User: The target is a bacterial STAS domain-containing protein.

Target sequence: MLRIQRSSNPGVVFSLSGRIEIEDVTELQRLLSLEAAGQGVALDLQDITLVDRDAVKFLARCEAESIELENCPAYVRQWIAAERNRRSQPMRRTAERGVPRTDQS

Starting minibinder sequence: GEFELMYNEEPDKINVIVFYEDDKGYELVFPFVVDKKKLRILEAGEPKGGRRAEEFSEEERKRIFEEAKEVVREFIEELKNQ

Here is the predicted structure of the unmutated complex.
């Protein structure tokens, strides 16, 4: 669950805590659209615990639109950089997630 | 489940992100840092984020993390062959 707290002094900062998933991206986009054109806006990511791929794409887009990312976790910063350069490959190795449940007598 | 690897290079390191996706589309994300000169893993972060990552048990995360490390080692071997 994402918690969002807006503050203004002097620029607008949205302090984000928890996790950012696709549903939260929609809400964040709505909130950002309400800010006046030319308003300095930043997202404070200090308390973010989990992001998914849609969240990372959104954050990358924010930076491209001059919205600052404050206190961005190192792994998120790395992920954004990888997303911009798009150097990826599927790997041959696989792994079973878990073992099928077995009902023993 | 399947692995995918994303990366970007810096002058002294390679930032590597390994993704694991199960058959439901649930995802674990593993950040690594690779020493570019020595071509070895410098940092292996705990599994982070990913779609519905909380659905994985601790045992599942540990097992998949070991496999993710092997994915990075395989990637490193491919780099050595360039």
């Amino acid at each position: 669950m994402l918690r969002i707290q807006r503050s203004s002094n002097p620029g607008v900062v949205f302090s984000l805590s928890g996790r950012i998933e696709i549903e939260d991206v929609t809400e964040l986009q709505r909130l950002l659209s309400l800010e006046a054109a030319g308003q300095g806006v930043a997202l404070d990511l200090q308390d973010i615990t989990l992001v998914d791929r849609d969240a990372v794409k959104f954050l990358a887009r924010c930076e491209a639109e001059s919205i600052e990312l404050e206190n961005c976790p190192a792994y998120v910063r790395q992920w954004i950089a990888a997303e911009r350069n798009r150097r990826s490959q599927p790997m041959r190795r696989t792994a079973e997630r878990g073992v099928p449940r077995t009902d023993q007598s | 489940g399947e692995f995918e690897l994303m990366y970007n290079e810096e002058p002294d390191k390679i930032n590597v992100i390994v993704f694991y996706e199960d058959d439901k589309g649930y995802e674990l994300v593993f950040p690594f840092v690779v020493d570019k000169k020595k071509l070895r893993i410098l940092e292996a972060g705990e599994p982070k984020g990913g779609r519905r990552a909380e659905e994985f048990s601790e045992e599942e995360r540990k097992r998949i993390f070991e496999e993710a490390k092997e994915v990075v080692r395989e990637f490193i071997e491919e780099l050595k062959n360039q």

Model: All structures and binding effects discussed here are computed predictions rather than measurements.

User: Binder E27, in the third strand, packs against target R53 and forms a salt bridge with it. Does E27P make the association less stable?

Model: Yes, the predicted association becomes less stable, so the parent sequence stays. No reliable binding pose emerges. Proline removes the negative charge facing R53 and may also disturb the strand.

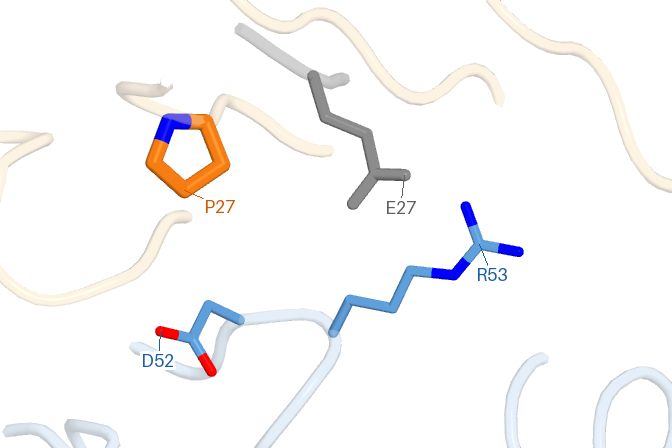
E27P near target D52 and R53, with the old side chain gray, the new one orange and target residues blue. The close-ups each come from a single predicted structure, whose polar contacts are dashed; the text follows the consensus of the predictions, so the two can differ.

User: Binder Y7, in the first strand, lies against target R87, and their backbones share a hydrogen bond. Give me a call on Y7F: keep, cut, or indifferent?

Model: Indifferent; predicted binding is flat, and Y7 stays. Phenylalanine preserves both interactions, though binder N8 loses touch with target A81. The tyrosine hydroxyl seems dispensable.

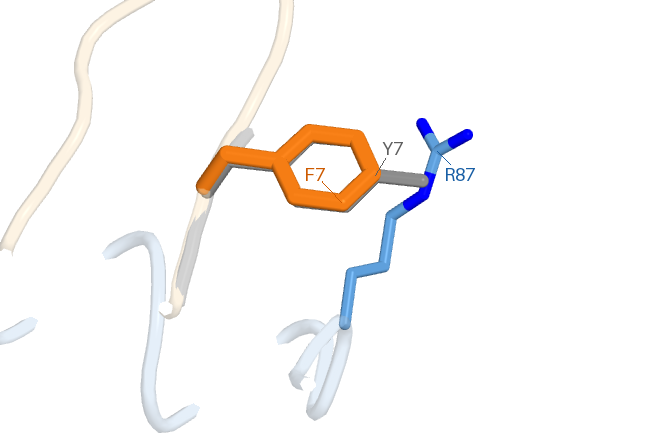
Y7F beside target R87.

User: Binder F56 sits in a loop, resting on target R97. Would F56K make a stronger or weaker binder?

Model: Weaker, by prediction, so it is dropped. The binder's placement becomes uncertain. An aromatic ring can stack against arginine, whereas a positive lysine would probably repel it.

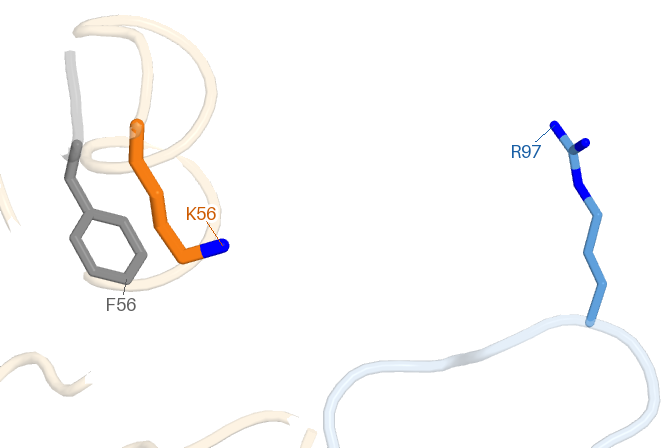
F56K beside target R97.

User: Binder E60, in the helix, packs against target R97 and forms a salt bridge with it. State how E60D alters the interaction.

Model: The predicted interaction is diminished, and E60 stays. There is no dependable pose to inspect. Aspartate keeps the charge but is one carbon shorter, so reach may matter.

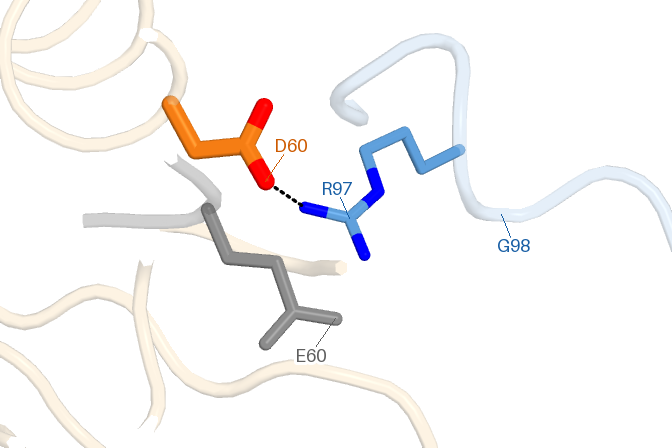
E60D near target R97 and G98.

User: Also in the helix, binder V71 packs against target M91 and R93. Does binding get worse or better with V71D?

Model: Much better, the predictions say, and this becomes the parent sequence. D71 still lies against R93 and adds a salt bridge to it. The pose shifts: binder E4 pairs with target R86, and binder M6 reaches target R53 and R86, while binder F3 lets go of target M91 and T94. An acid plausibly suits this arginine-rich stretch, though the rearrangement may share the credit.

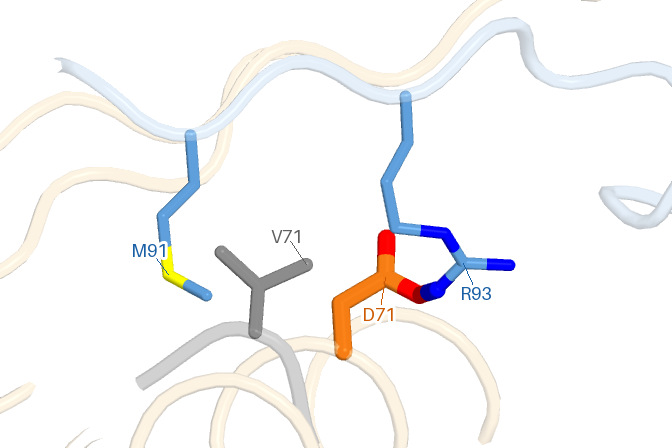
V71D near target M91 and R93.

User: Binder D71 now has that salt bridge to target R93. Does D71E make the association less stable?

Model: Yes, far less stable in the prediction, so D71 remains. The complex has no trustworthy pose. Charge alone seems insufficient here; glutamate's extra length may misplace the acidic group.

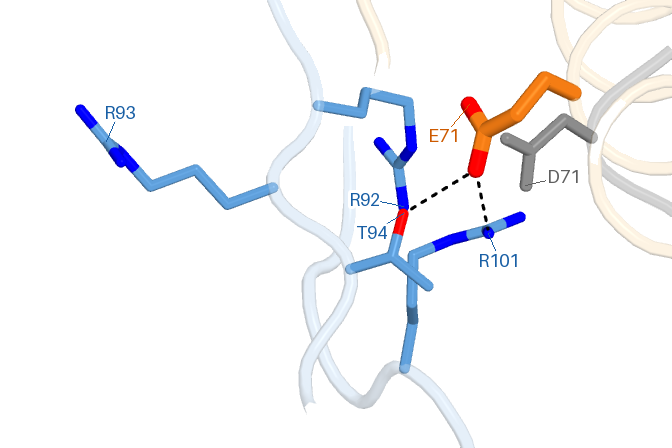
D71E near target R92, R93, T94 and R101.

User: Binder P31, in the third strand, rests against target Y75. What is your call on P31R: keep, cut, or indifferent?

Model: Cut; predicted binding worsens sharply. The binder cannot be placed with confidence. Proline's compact ring may suit the tyrosine better than a long, positive side chain does, especially on a target rich in arginines.

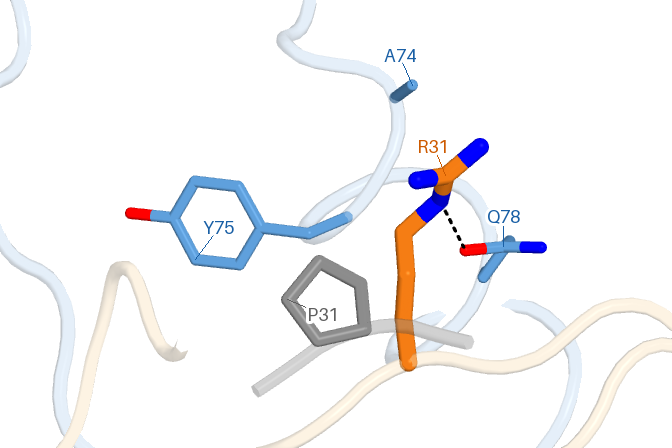
P31R near target A74, Y75 and Q78.

User: In the same strand, binder V29 packs against target W79. With V29P, would you call the binder stronger or weaker?

Model: Stronger, as modelled, and V29P/V71D becomes the parent sequence. P29 still touches W79, and binder G50 regains a backbone hydrogen bond to target V51 that the starting design had. Binder M6 leaves target R53, and binder I17 leaves target Q78 and A82. Proline often disrupts strands, but here its ring may sit well on the tryptophan or favorably adjust the nearby backbone.

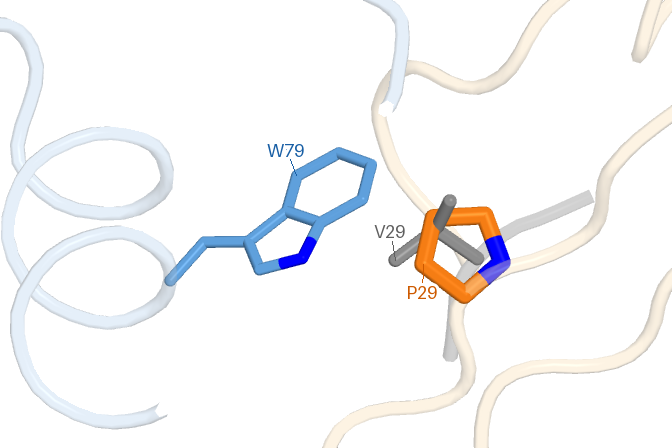
V29P beside target W79.

User: Binder G50, in a loop, makes that backbone bond to target V51. State how G50E alters the interaction.

Model: The computed interaction is greatly diminished, so G50 is retained. No convincing pose is found. Such a close backbone approach may leave no room for a side chain, and nearby target D52 could repel glutamate.

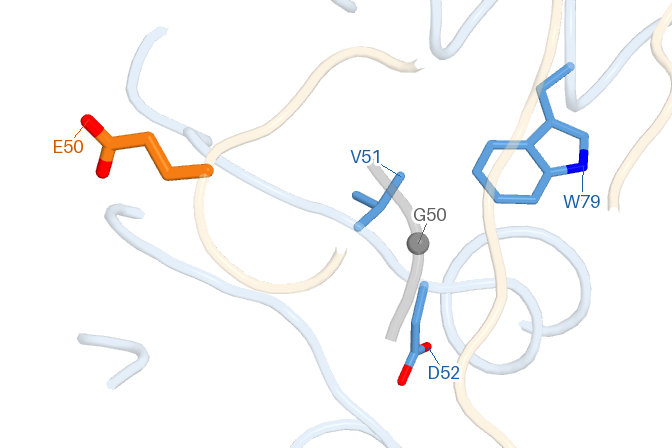
G50E laid onto the earlier design's pose, near target V51, D52 and W79.

User: Q82, the binder's C-terminal residue, has no lasting contact with the target. Does binding get worse or better with Q82G?

Model: Most likely neither, going by the prediction, and the parent sequence stands. Glycine makes no lasting contact either. The pose shifts and binder N15 hydrogen-bonds to target Q78, without apparent benefit.

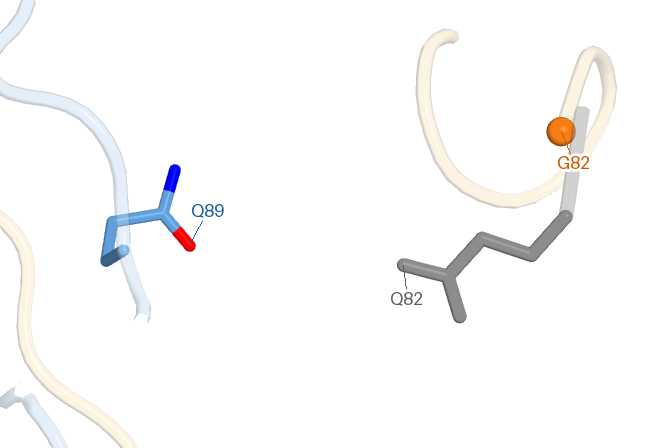
Q82G shown with target Q89.

User: Binder M6, in the first strand, packs against target A82, E83 and R86. Does M6H make the association less stable?

Model: Yes, the modelled association is much less stable, and M6 stays. Histidine touches A82 and R86 but loses E83. The pose shifts, giving binder E21 a salt bridge to target R53 and letting binder E27 pack against that arginine. Flexible, nonpolar methionine probably fits this spot better than a rigid, polar ring.

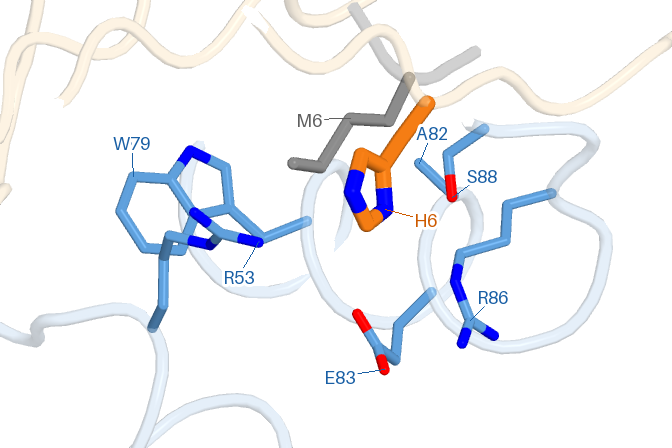
M6H among target R53, W79, A82, E83, R86 and S88.

User: Binder G49, in a loop, only grazes target L50, V51 and Y75. Keep, cut, or indifferent on G49F?

Model: Cut; predicted binding worsens greatly. Phenylalanine packs against target T49, L50, V51, Y75 and V76, so the added contacts do not explain the result. Perhaps the loop needs glycine's flexibility, or the ring crowds the site.

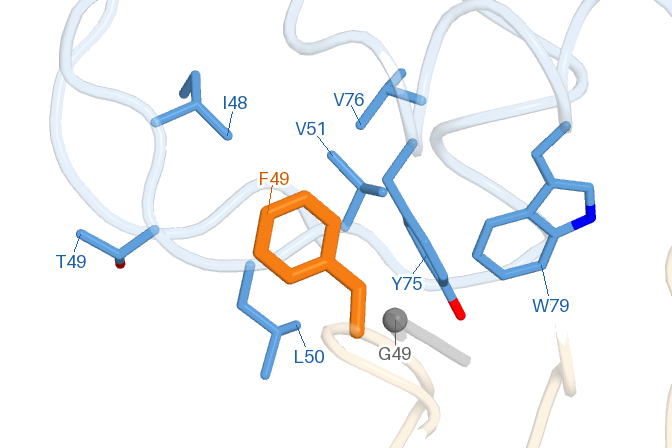
G49F among target I48, T49, L50, V51, Y75, V76 and W79.

User: In the current parent sequence, binder E27 hydrogen-bonds to the backbone of target R53. Would E27D give a stronger or weaker binder?

Model: Much weaker, by prediction, so it is discarded. Its pose is too uncertain to interpret. The charge is preserved, which suggests that glutamate's length is needed to reach the target backbone.

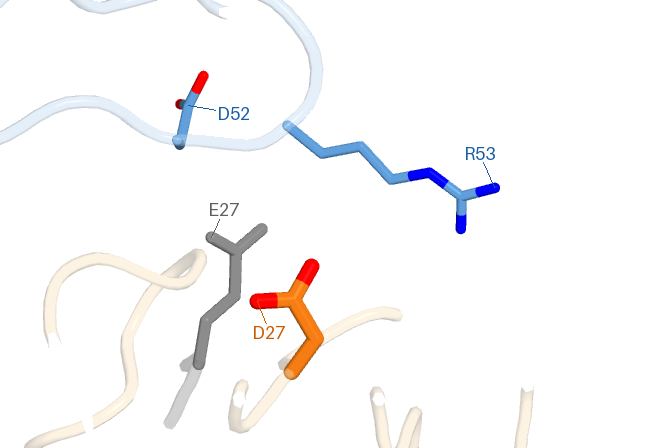
E27D near target D52 and R53.

User: Binder E2, at the start of the first strand, makes no consistent target contact. State how E2A alters the interaction.

Model: It leaves the predicted interaction essentially unaltered, and E2 is kept. The pose shifts, and alanine just brushes target R92. This position appears peripheral.

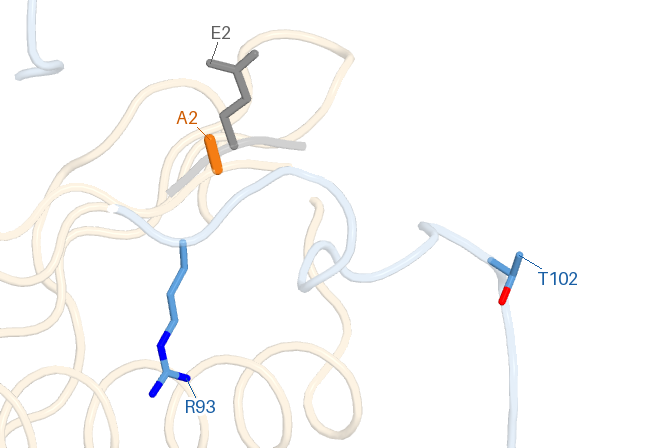
E2A shown with target R93 and T102.

User: Binder E27 still has its hydrogen bond to the backbone of target R53. Does binding get worse or better with E27S?

Model: Much worse, the predictions indicate, so E27 stays. Serine holds no stable target contact. The pose shifts, with binder R51 leaving target D52 and binder N15 bonding to target Q78. Proline, aspartate and serine all falling short suggests a need for glutamate's reach, probably together with its charge.

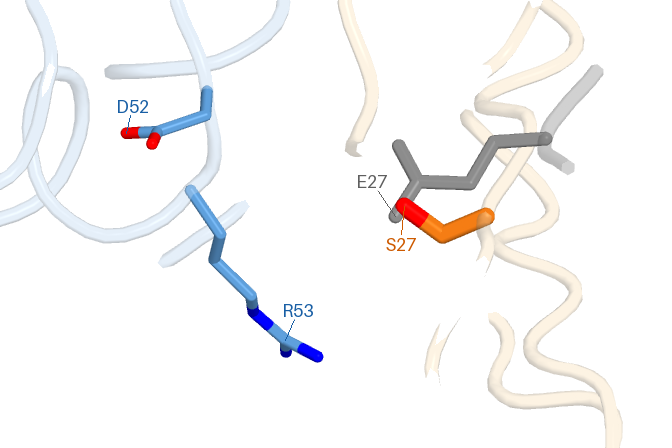
E27S near target D52 and R53.

User: Binder F19, in the second strand, packs against target R53 and W79. Does F19L make the association less stable?

Model: No, predicted stability is about the same, and F19 remains. Leucine touches both residues too, so hydrophobic bulk seems sufficient without an aromatic ring.

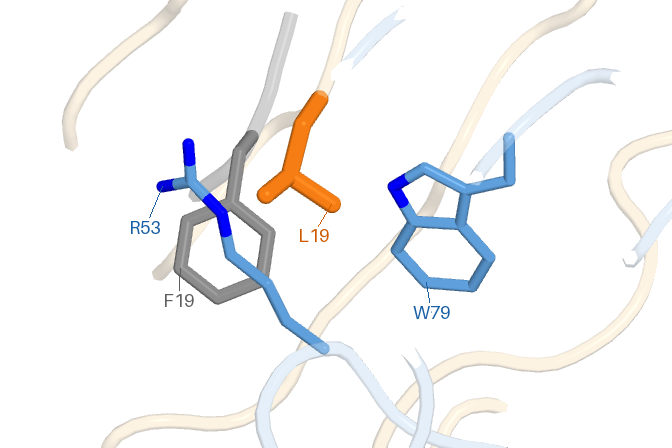
F19L near target R53 and W79.

User: Which design comes out best overall?

Model: V29P/V71D, which has a confidently modelled interface and is predicted to bind far better than the starting design.

Final sequence: GEFELMYNEEPDKINVIVFYEDDKGYELPFPFVVDKKKLRILEAGEPKGGRRAEEFSEEERKRIFEEAKEDVREFIEELKNQ

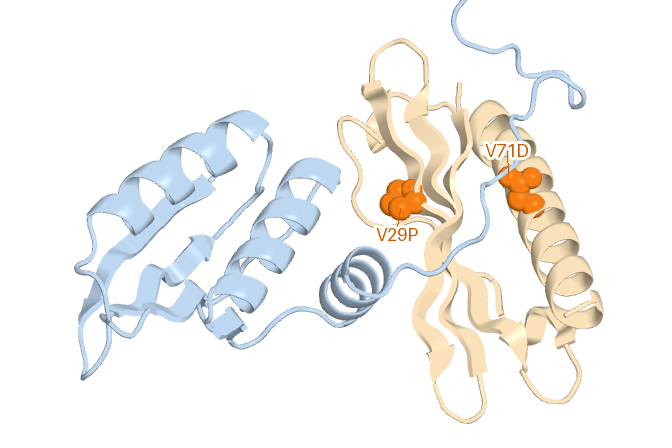
The final complex, with the target pale blue, the binder pale orange and the side chains changed from the start as orange spheres.

User: What does this target want from a binder?

Model: The predictions favor a nonpolar patch over target W79, formed by binder I17, P29 and either phenylalanine or leucine at 19. Alongside it, they favor methionine at binder position 6, against target A82, E83 and R86. Glycines at binder positions 49 and 50 appear to let the loop approach target V51 closely.

Around this core, they favor acids facing the target's arginines: binder E4 with R53 and R86, E54 with R19, and E74 and E78 with R92. Length matters, with glutamate preferred at binder positions 27 and 60 and aspartate at 71. D71 brings the largest predicted gain, yet its bridge to target R93 does not persist in the final model, so its role is uncertain. The early contacts with target R97 also disappear.

The predictions argue against positive residues at binder positions 31 and 56, bulk at 49 or 50, histidine at 6, and treating aspartate and glutamate as interchangeable. Binder positions 2 and 82 and the hydroxyl of Y7 appear to matter little.